Designing a minibinder for an Enterococcus SseB domain protein

The binder covers a mixed surface on the SseB protein N-terminal domain-containing protein from Enterococcus: a helix bearing hydrophobic side chains, an acidic patch, and a loop carrying a tyrosine. All the complexes here are computer models, and every binding outcome is a prediction drawn from them.

Target sequence: MDFQEIKKELTENNPHSFLETVFENEQDENSPIIFSHTLEEQFEQAIQYLASDDTISLDDLSNWKESGFLVVAQTIDGDYIAGTNEQTFVIPVSLYKADIESYQLKLPDFFIAYTNKTIISSILPKEP

Starting binder, 88 residues: SRELEKAKEEAKKLFEILREYLKELEHPEIYLMIADTLEKAIKLAESKERLIEILNKVMKFIEALREPLGEKGDEVIRELEKIVEKLQ

Co-folded model of the target and the binder:
Amino acid sequence: MDFQEIKKELTENNPHSFLETVFENEQDENSPIIFSHTLEEQFEQAIQYLASDDTISLDDLSNWKESGFLVVAQTIDGDYIAGTNEQTFVIPVSLYKADIESYQLKLPDFFIAYTNKTIISSILPKEP
Amino acid sequence: SRELEKAKEEAKKLFEILREYLKELEHPEIYLMIADTLEKAIKLAESKERLIEILNKVMKFIEALREPLGEKGDEVIRELEKIVEKLQ
């Protein structure tokens, strides 16, 4: 998948438009990153059922949604990639807040950086 | 390697136990989905380093379920730690 082309195709640079544009492009079945429209309900259920003082709360999610938060992908390990209007988050499957990785990149730029191997992450697969 | 494949076999047995514990929880569908994803990643791991990485994610997932799992979660974590120790 060519994220530079996806970035050029965007009509708006927000998580929803990014995800829609991704699905207008050919998917790579061998990618460690699996994009999906249906992760929000799964993510909310995980937050609710894994709830503790150390994990993401529904209040955290509500605050993020004010900034356009959307979970756009899940890795082959089950970790989440989400974006807001300004940032990208890599969120571990355990939902521990201390392990969330934040990047000051919008989703298209994040994925360009990831495919160029300039992202240093303890969570993401090393081979994009 | 022989060590990698033995660790995968031990992890598979632990996942059989883990799934039985997860089935008893409220709304087990999400937990079983996560377990299936992690076990698939284990099966596909091609190095000790990759397998250790995944096993650490499994232990973090179980730790996040500490309250509903109780001692059952602690049991599985201890067995996973033994597998990681053998790989290091």

Substitutions are always in the binder, and each trial is compared with the running best, initially the starting design.

1. Binder Glu63, in the third helix, rests against target Tyr96, so what does Glu63 to Ala do? Predicted affinity rises, and the substitution is kept. Ala63 makes a backbone hydrogen bond to Tyr96, while binder Glu53 now lies near the like-charged target Asp77. That hydrogen bond needs no particular side chain, so the cause of the gain is uncertain.

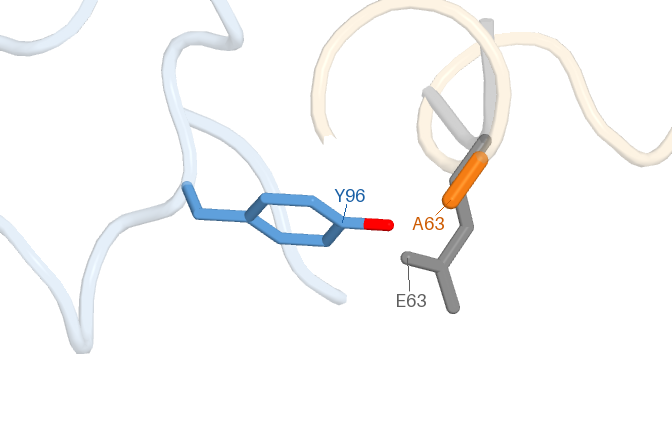
Glu63 to Ala beside Tyr96, with the old side chain gray, the new one orange and target residues blue. These views use one predicted model apiece and draw its polar contacts as dashes; a bond that most other predictions lack is treated as absent in the text.

2. What if Lys57 to Tyr is paired with Leu65 to Trp in the third helix? Lys57 forms salt bridges with target Asp77 and Asp79 and hydrogen-bonds to the target's Ile123 backbone; Leu65 touches target Leu50. The calculation strongly disfavors the pair and finds no reliable binding position. Either lost charge or added bulk could be responsible.

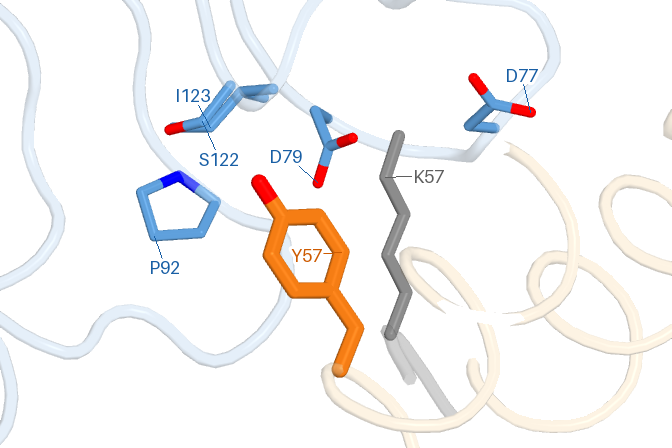
Lys57 to Tyr, with target Asp77, Asp79 and Ile123.

3. How does Thr37 to Ile fare in the second helix, where threonine only grazes target Ile76, Asp77 and Gly78? The modelled interaction gets stronger, and Ile37 joins the running best. It sits against Asp77, probably because its larger, nonpolar side chain fills space that threonine leaves open.

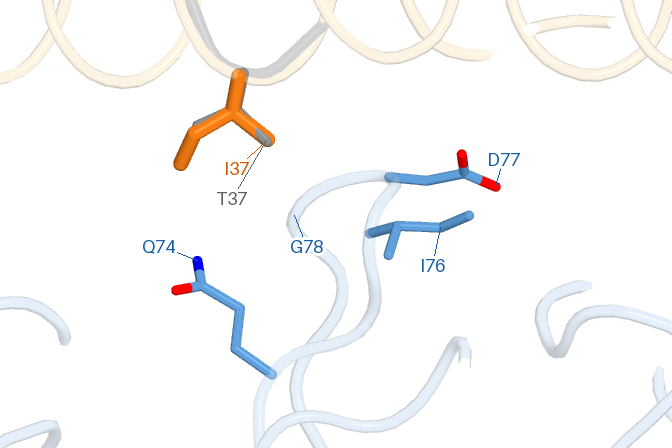
Thr37 to Ile, with target Ile76, Asp77 and Gly78.

4. What comes of Met33 to Phe together with Lys57 to His? Met33, in the second helix, leans on target Gln42, and Lys57 pairs with the target's aspartates. Predicted affinity falls steeply, with no dependable docking arrangement. Histidine is short and mostly neutral, so lost salt bridges are a plausible cause, though Phe33 may contribute.

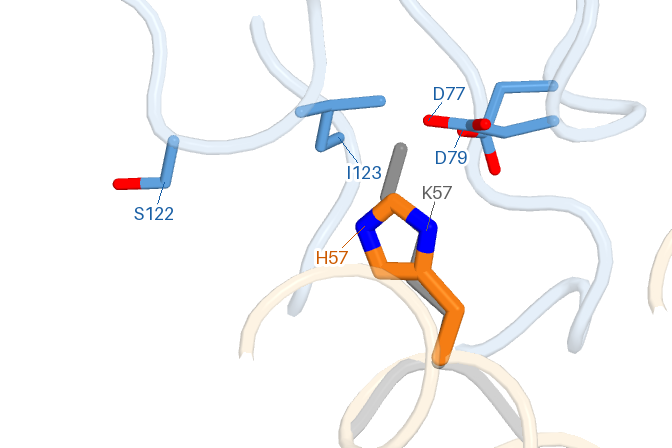
Lys57 to His, overlaid on the earlier design's pose, with target Asp77 and Asp79.

5. How do Ile30 to Leu and Leu38 to Ile play out in the second helix? Ile30 contacts target Ala46 and Tyr49, while Leu38 just brushes target Asp77. The modelled interaction gets much weaker. Leu30 adds contacts with target Gln42 and Gln45, and Ile38 remains marginal, but binder Tyr31 loses target Leu50 and binder Ala63 loses its hydrogen bond. Altered branching at either position may shift how the helices sit.

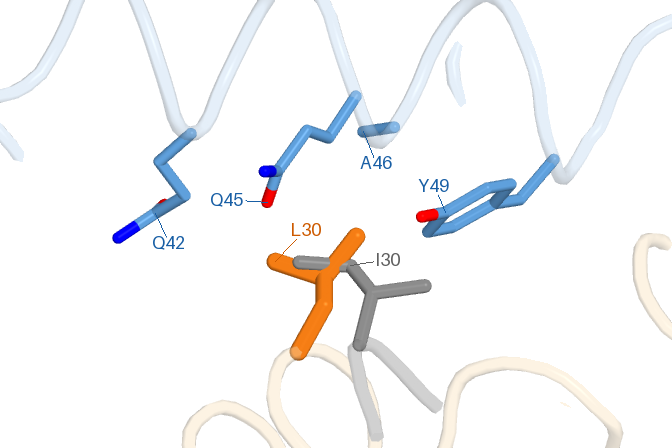
Ile30 to Leu, with target Gln42, Gln45, Ala46 and Tyr49.

6. Binder His27 lies in a loop against target Tyr49, so what is the effect of His27 to Trp? Predicted affinity falls. Tryptophan still meets Tyr49 but finds no new partner. The contacts do not explain the loss, though histidine's compact, polar ring may suit this loop better.

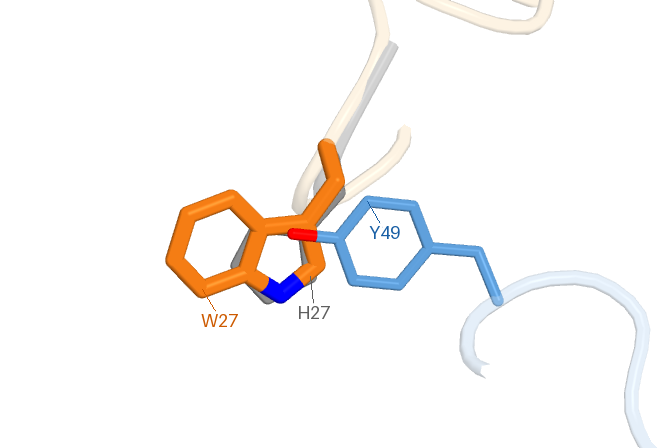
His27 to Trp beside target Tyr49.

7. And what about His27 to Ile, at the same contact with target Tyr49? This is disfavored by the calculation. Ile27 still touches Tyr49, as binder Pro28 now does, but binder Tyr31 moves its hydrogen bond from the target's Tyr49 backbone to that of Ala46. Binder Ala64 loses its hydrogen bond to target Tyr96, and binder Leu65 leaves target Leu50, suggesting that the whole binder shifts.

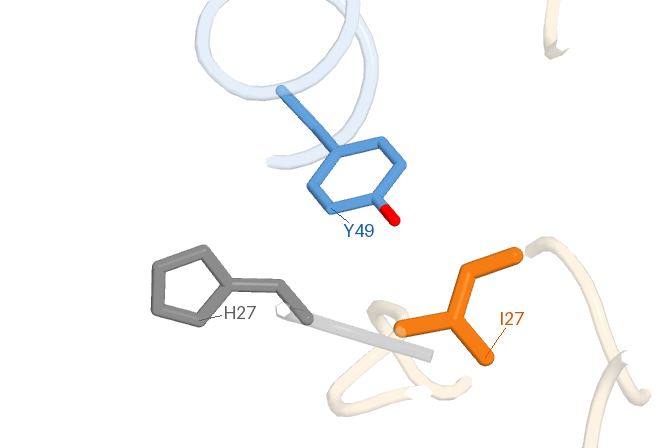
His27 to Ile beside target Tyr49.

8. What follows from Arg50 to Asn combined with Arg66 to Leu? Arg50, in the third helix, forms a salt bridge with target Asp77, whereas Arg66, in a loop, has no lasting target contact. Predicted affinity falls sharply, and the binder cannot be placed with confidence. Neutral asparagine cannot replace the salt bridge, which makes it the likelier cause, although the pair leaves this open.

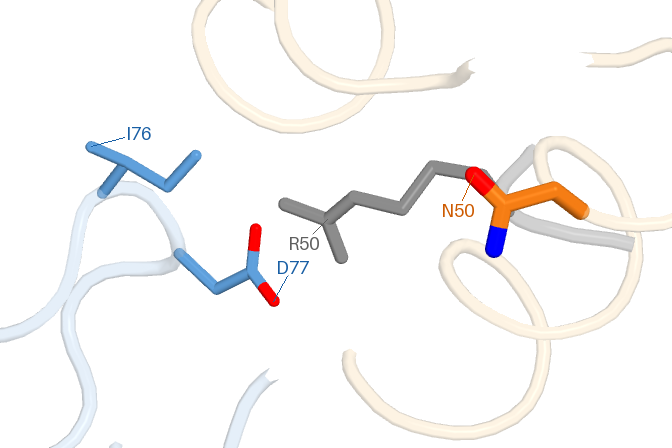
Arg50 to Asn, overlaid on the earlier design's pose, with target Ile76 and Asp77.

9. Where do His27 to Tyr and Leu38 to Asn lead, given that His27 touches target Tyr49 and Leu38 scarcely reaches target Asp77? The modelled interaction gets far weaker, and no convincing complex emerges. Tyrosine may fit the loop poorly, or polar asparagine may disturb the binder's own packing.

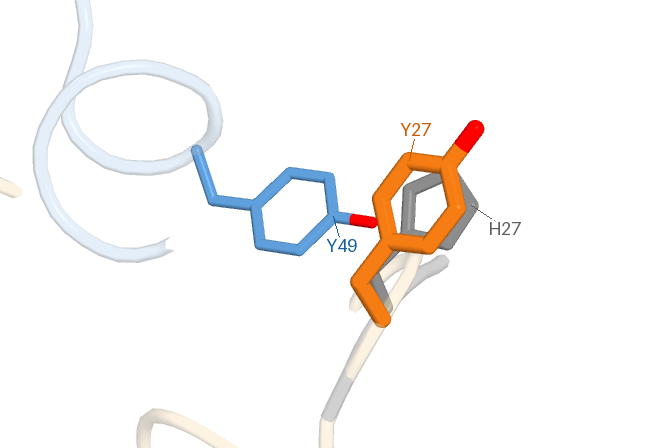
His27 to Tyr, overlaid on the earlier design's pose, with target Tyr49.

10. What does Lys57 to His do alone, where lysine engages target Asp77, Asp79 and the Ile123 backbone? It is heavily disfavored by the calculation, which yields no trustworthy placement. This substitution is therefore enough to account for trial 4. The acidic patch seems to need lysine's reach and positive charge.

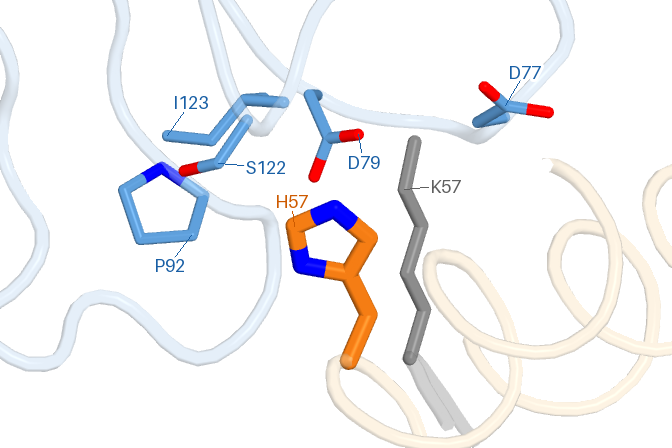
Lys57 to His, with target Asp77, Asp79 and Ile123.

11. How much does Arg50 to Ala matter, when arginine's partner is target Asp77? Predicted affinity falls a long way. Ala50 makes no steady target contact, and although binder Ala41 now touches Asp77, binder Ala63 loses its hydrogen bond to target Tyr96. As trial 8 suggests, this salt bridge probably helps anchor the binder.

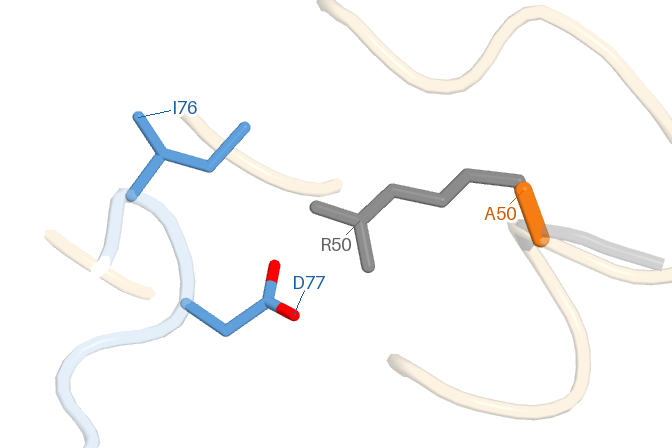
Arg50 to Ala, with target Ile76 and Asp77.

12. Binder Ala64, in the third helix, nestles against target Tyr96 and hydrogen-bonds to it through the backbone, so what happens with Ala64 to Leu? The modelled interaction gets much weaker. Leucine reaches target Leu50 and Thr55 as well as Tyr96, but positions 63 and 64 both lose their hydrogen bonds. Its bulk likely holds the helix away from Tyr96.

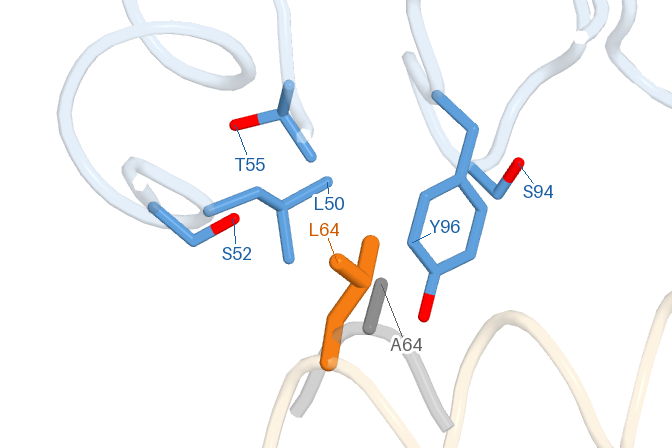
Ala64 to Leu, with target Leu50, Thr55 and Tyr96.

13. What is the result of Phe61 to Gln, at a third-helix position that only skims target Leu50 and Ser94? Predicted affinity falls. Gln61 hydrogen-bonds to the Ser94 backbone and binder Leu38 settles against target Asp77, while binder Tyr31 loses its hydrogen bond to target Tyr49. The new polar contact may not repay the loss of a hydrophobic ring that could be bracing the binder.

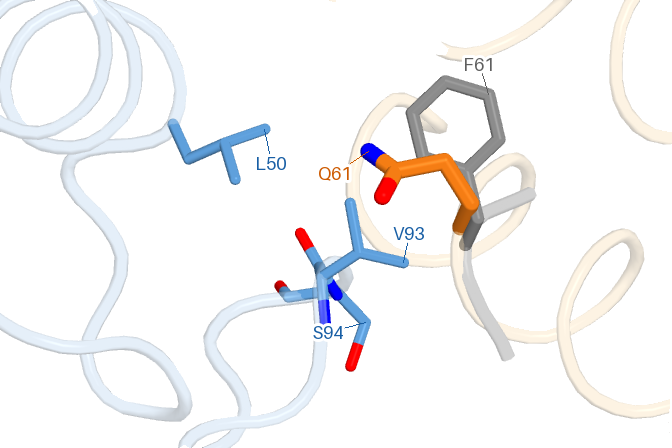
Phe61 to Gln, with target Leu50, Val93 and Ser94.

14. How does the design respond to Tyr31 to Phe with Ile54 to Val? Tyr31, in the second helix, lies against target Tyr49 and Leu50 and hydrogen-bonds to the Tyr49 backbone; Ile54, in the third, hardly meets target Asp77. The calculation favors the pair, and both are carried forward. Phe31 keeps the ring contacts without the hydrogen bond, and Val54 stays peripheral. The hydroxyl seems dispensable, but neither substitution can be credited alone.

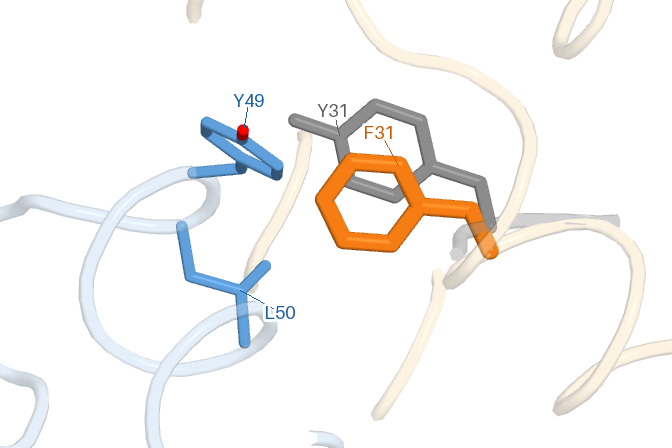
Tyr31 to Phe, with target Tyr49 and Leu50.

15. What if Ala63 to Glu restores the original residue, where the binder backbone hydrogen-bonds to target Tyr96? Predicted affinity stays about the same, and the running best retains alanine. Glu63 makes the same hydrogen bond, suggesting that alanine's advantage in trial 1 depends on the rest of the design.

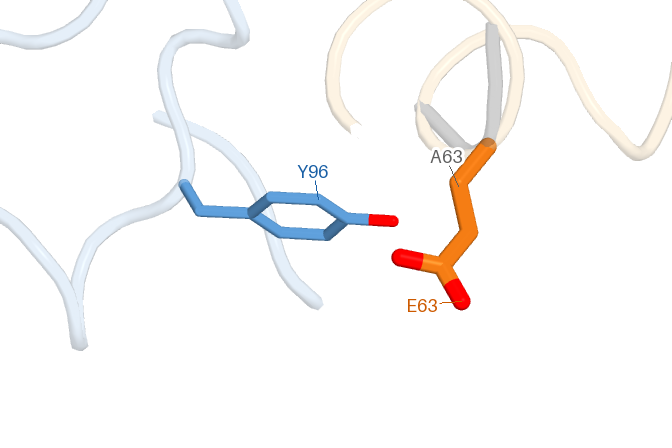
Ala63 to Glu beside target Tyr96.

16. What does Lys57 to Tyr do by itself, at the contact with target Asp77, Asp79 and Ile123? The modelled interaction gets far weaker, with no credible bound arrangement. Like histidine, tyrosine probably fails to supply the charge the aspartates need, so the loss in trial 2 need not involve Trp65.

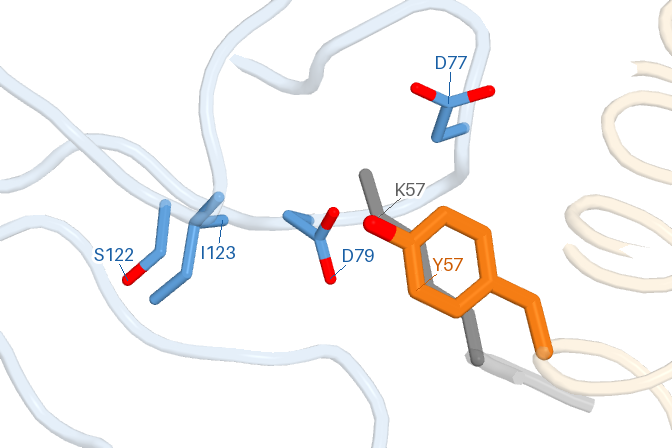
Lys57 to Tyr, with target Asp77, Asp79 and Ile123.

The best design overall comes from trial 14 and carries Tyr31 to Phe, Thr37 to Ile, Ile54 to Val and Glu63 to Ala. Its predicted affinity is far above the starting design's, and its interface is modelled with confidence.

Final binder: SRELEKAKEEAKKLFEILREYLKELEHPEIFLMIADILEKAIKLAESKERLIEVLNKVMKFIAALREPLGEKGDEVIRELEKIVEKLQ

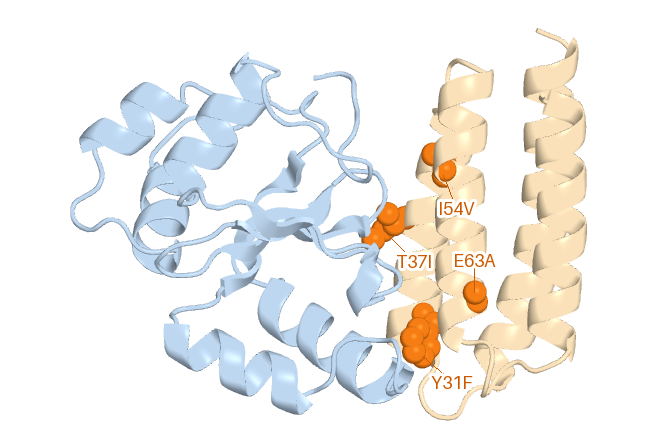
The final complex, with the target pale blue, the binder pale orange and side chains that differ from the start as orange spheres.

The predictions favor long, positive side chains facing the target's acidic patch: binder Arg50 at Asp77, and Lys57 at Asp77 and Asp79. Binder Lys60 also pairs with target Asp99, though it is untested. Nonpolar binder residues supply the packing, with Ile30 at target Gln42 and Ala46, Phe31 at Tyr49 and Leu50, Ile34 at Val93, Ile37 at Asp77 and Gly78, and Leu65 at Leu50. Beside target Tyr96, the models prefer a small residue at binder position 64, while position 63 accepts alanine or glutamate. They disfavor removing the charge at binder position 50 or 57, enlarging Ala64 to leucine, making Phe61 polar, and trading His27 for tryptophan or isoleucine.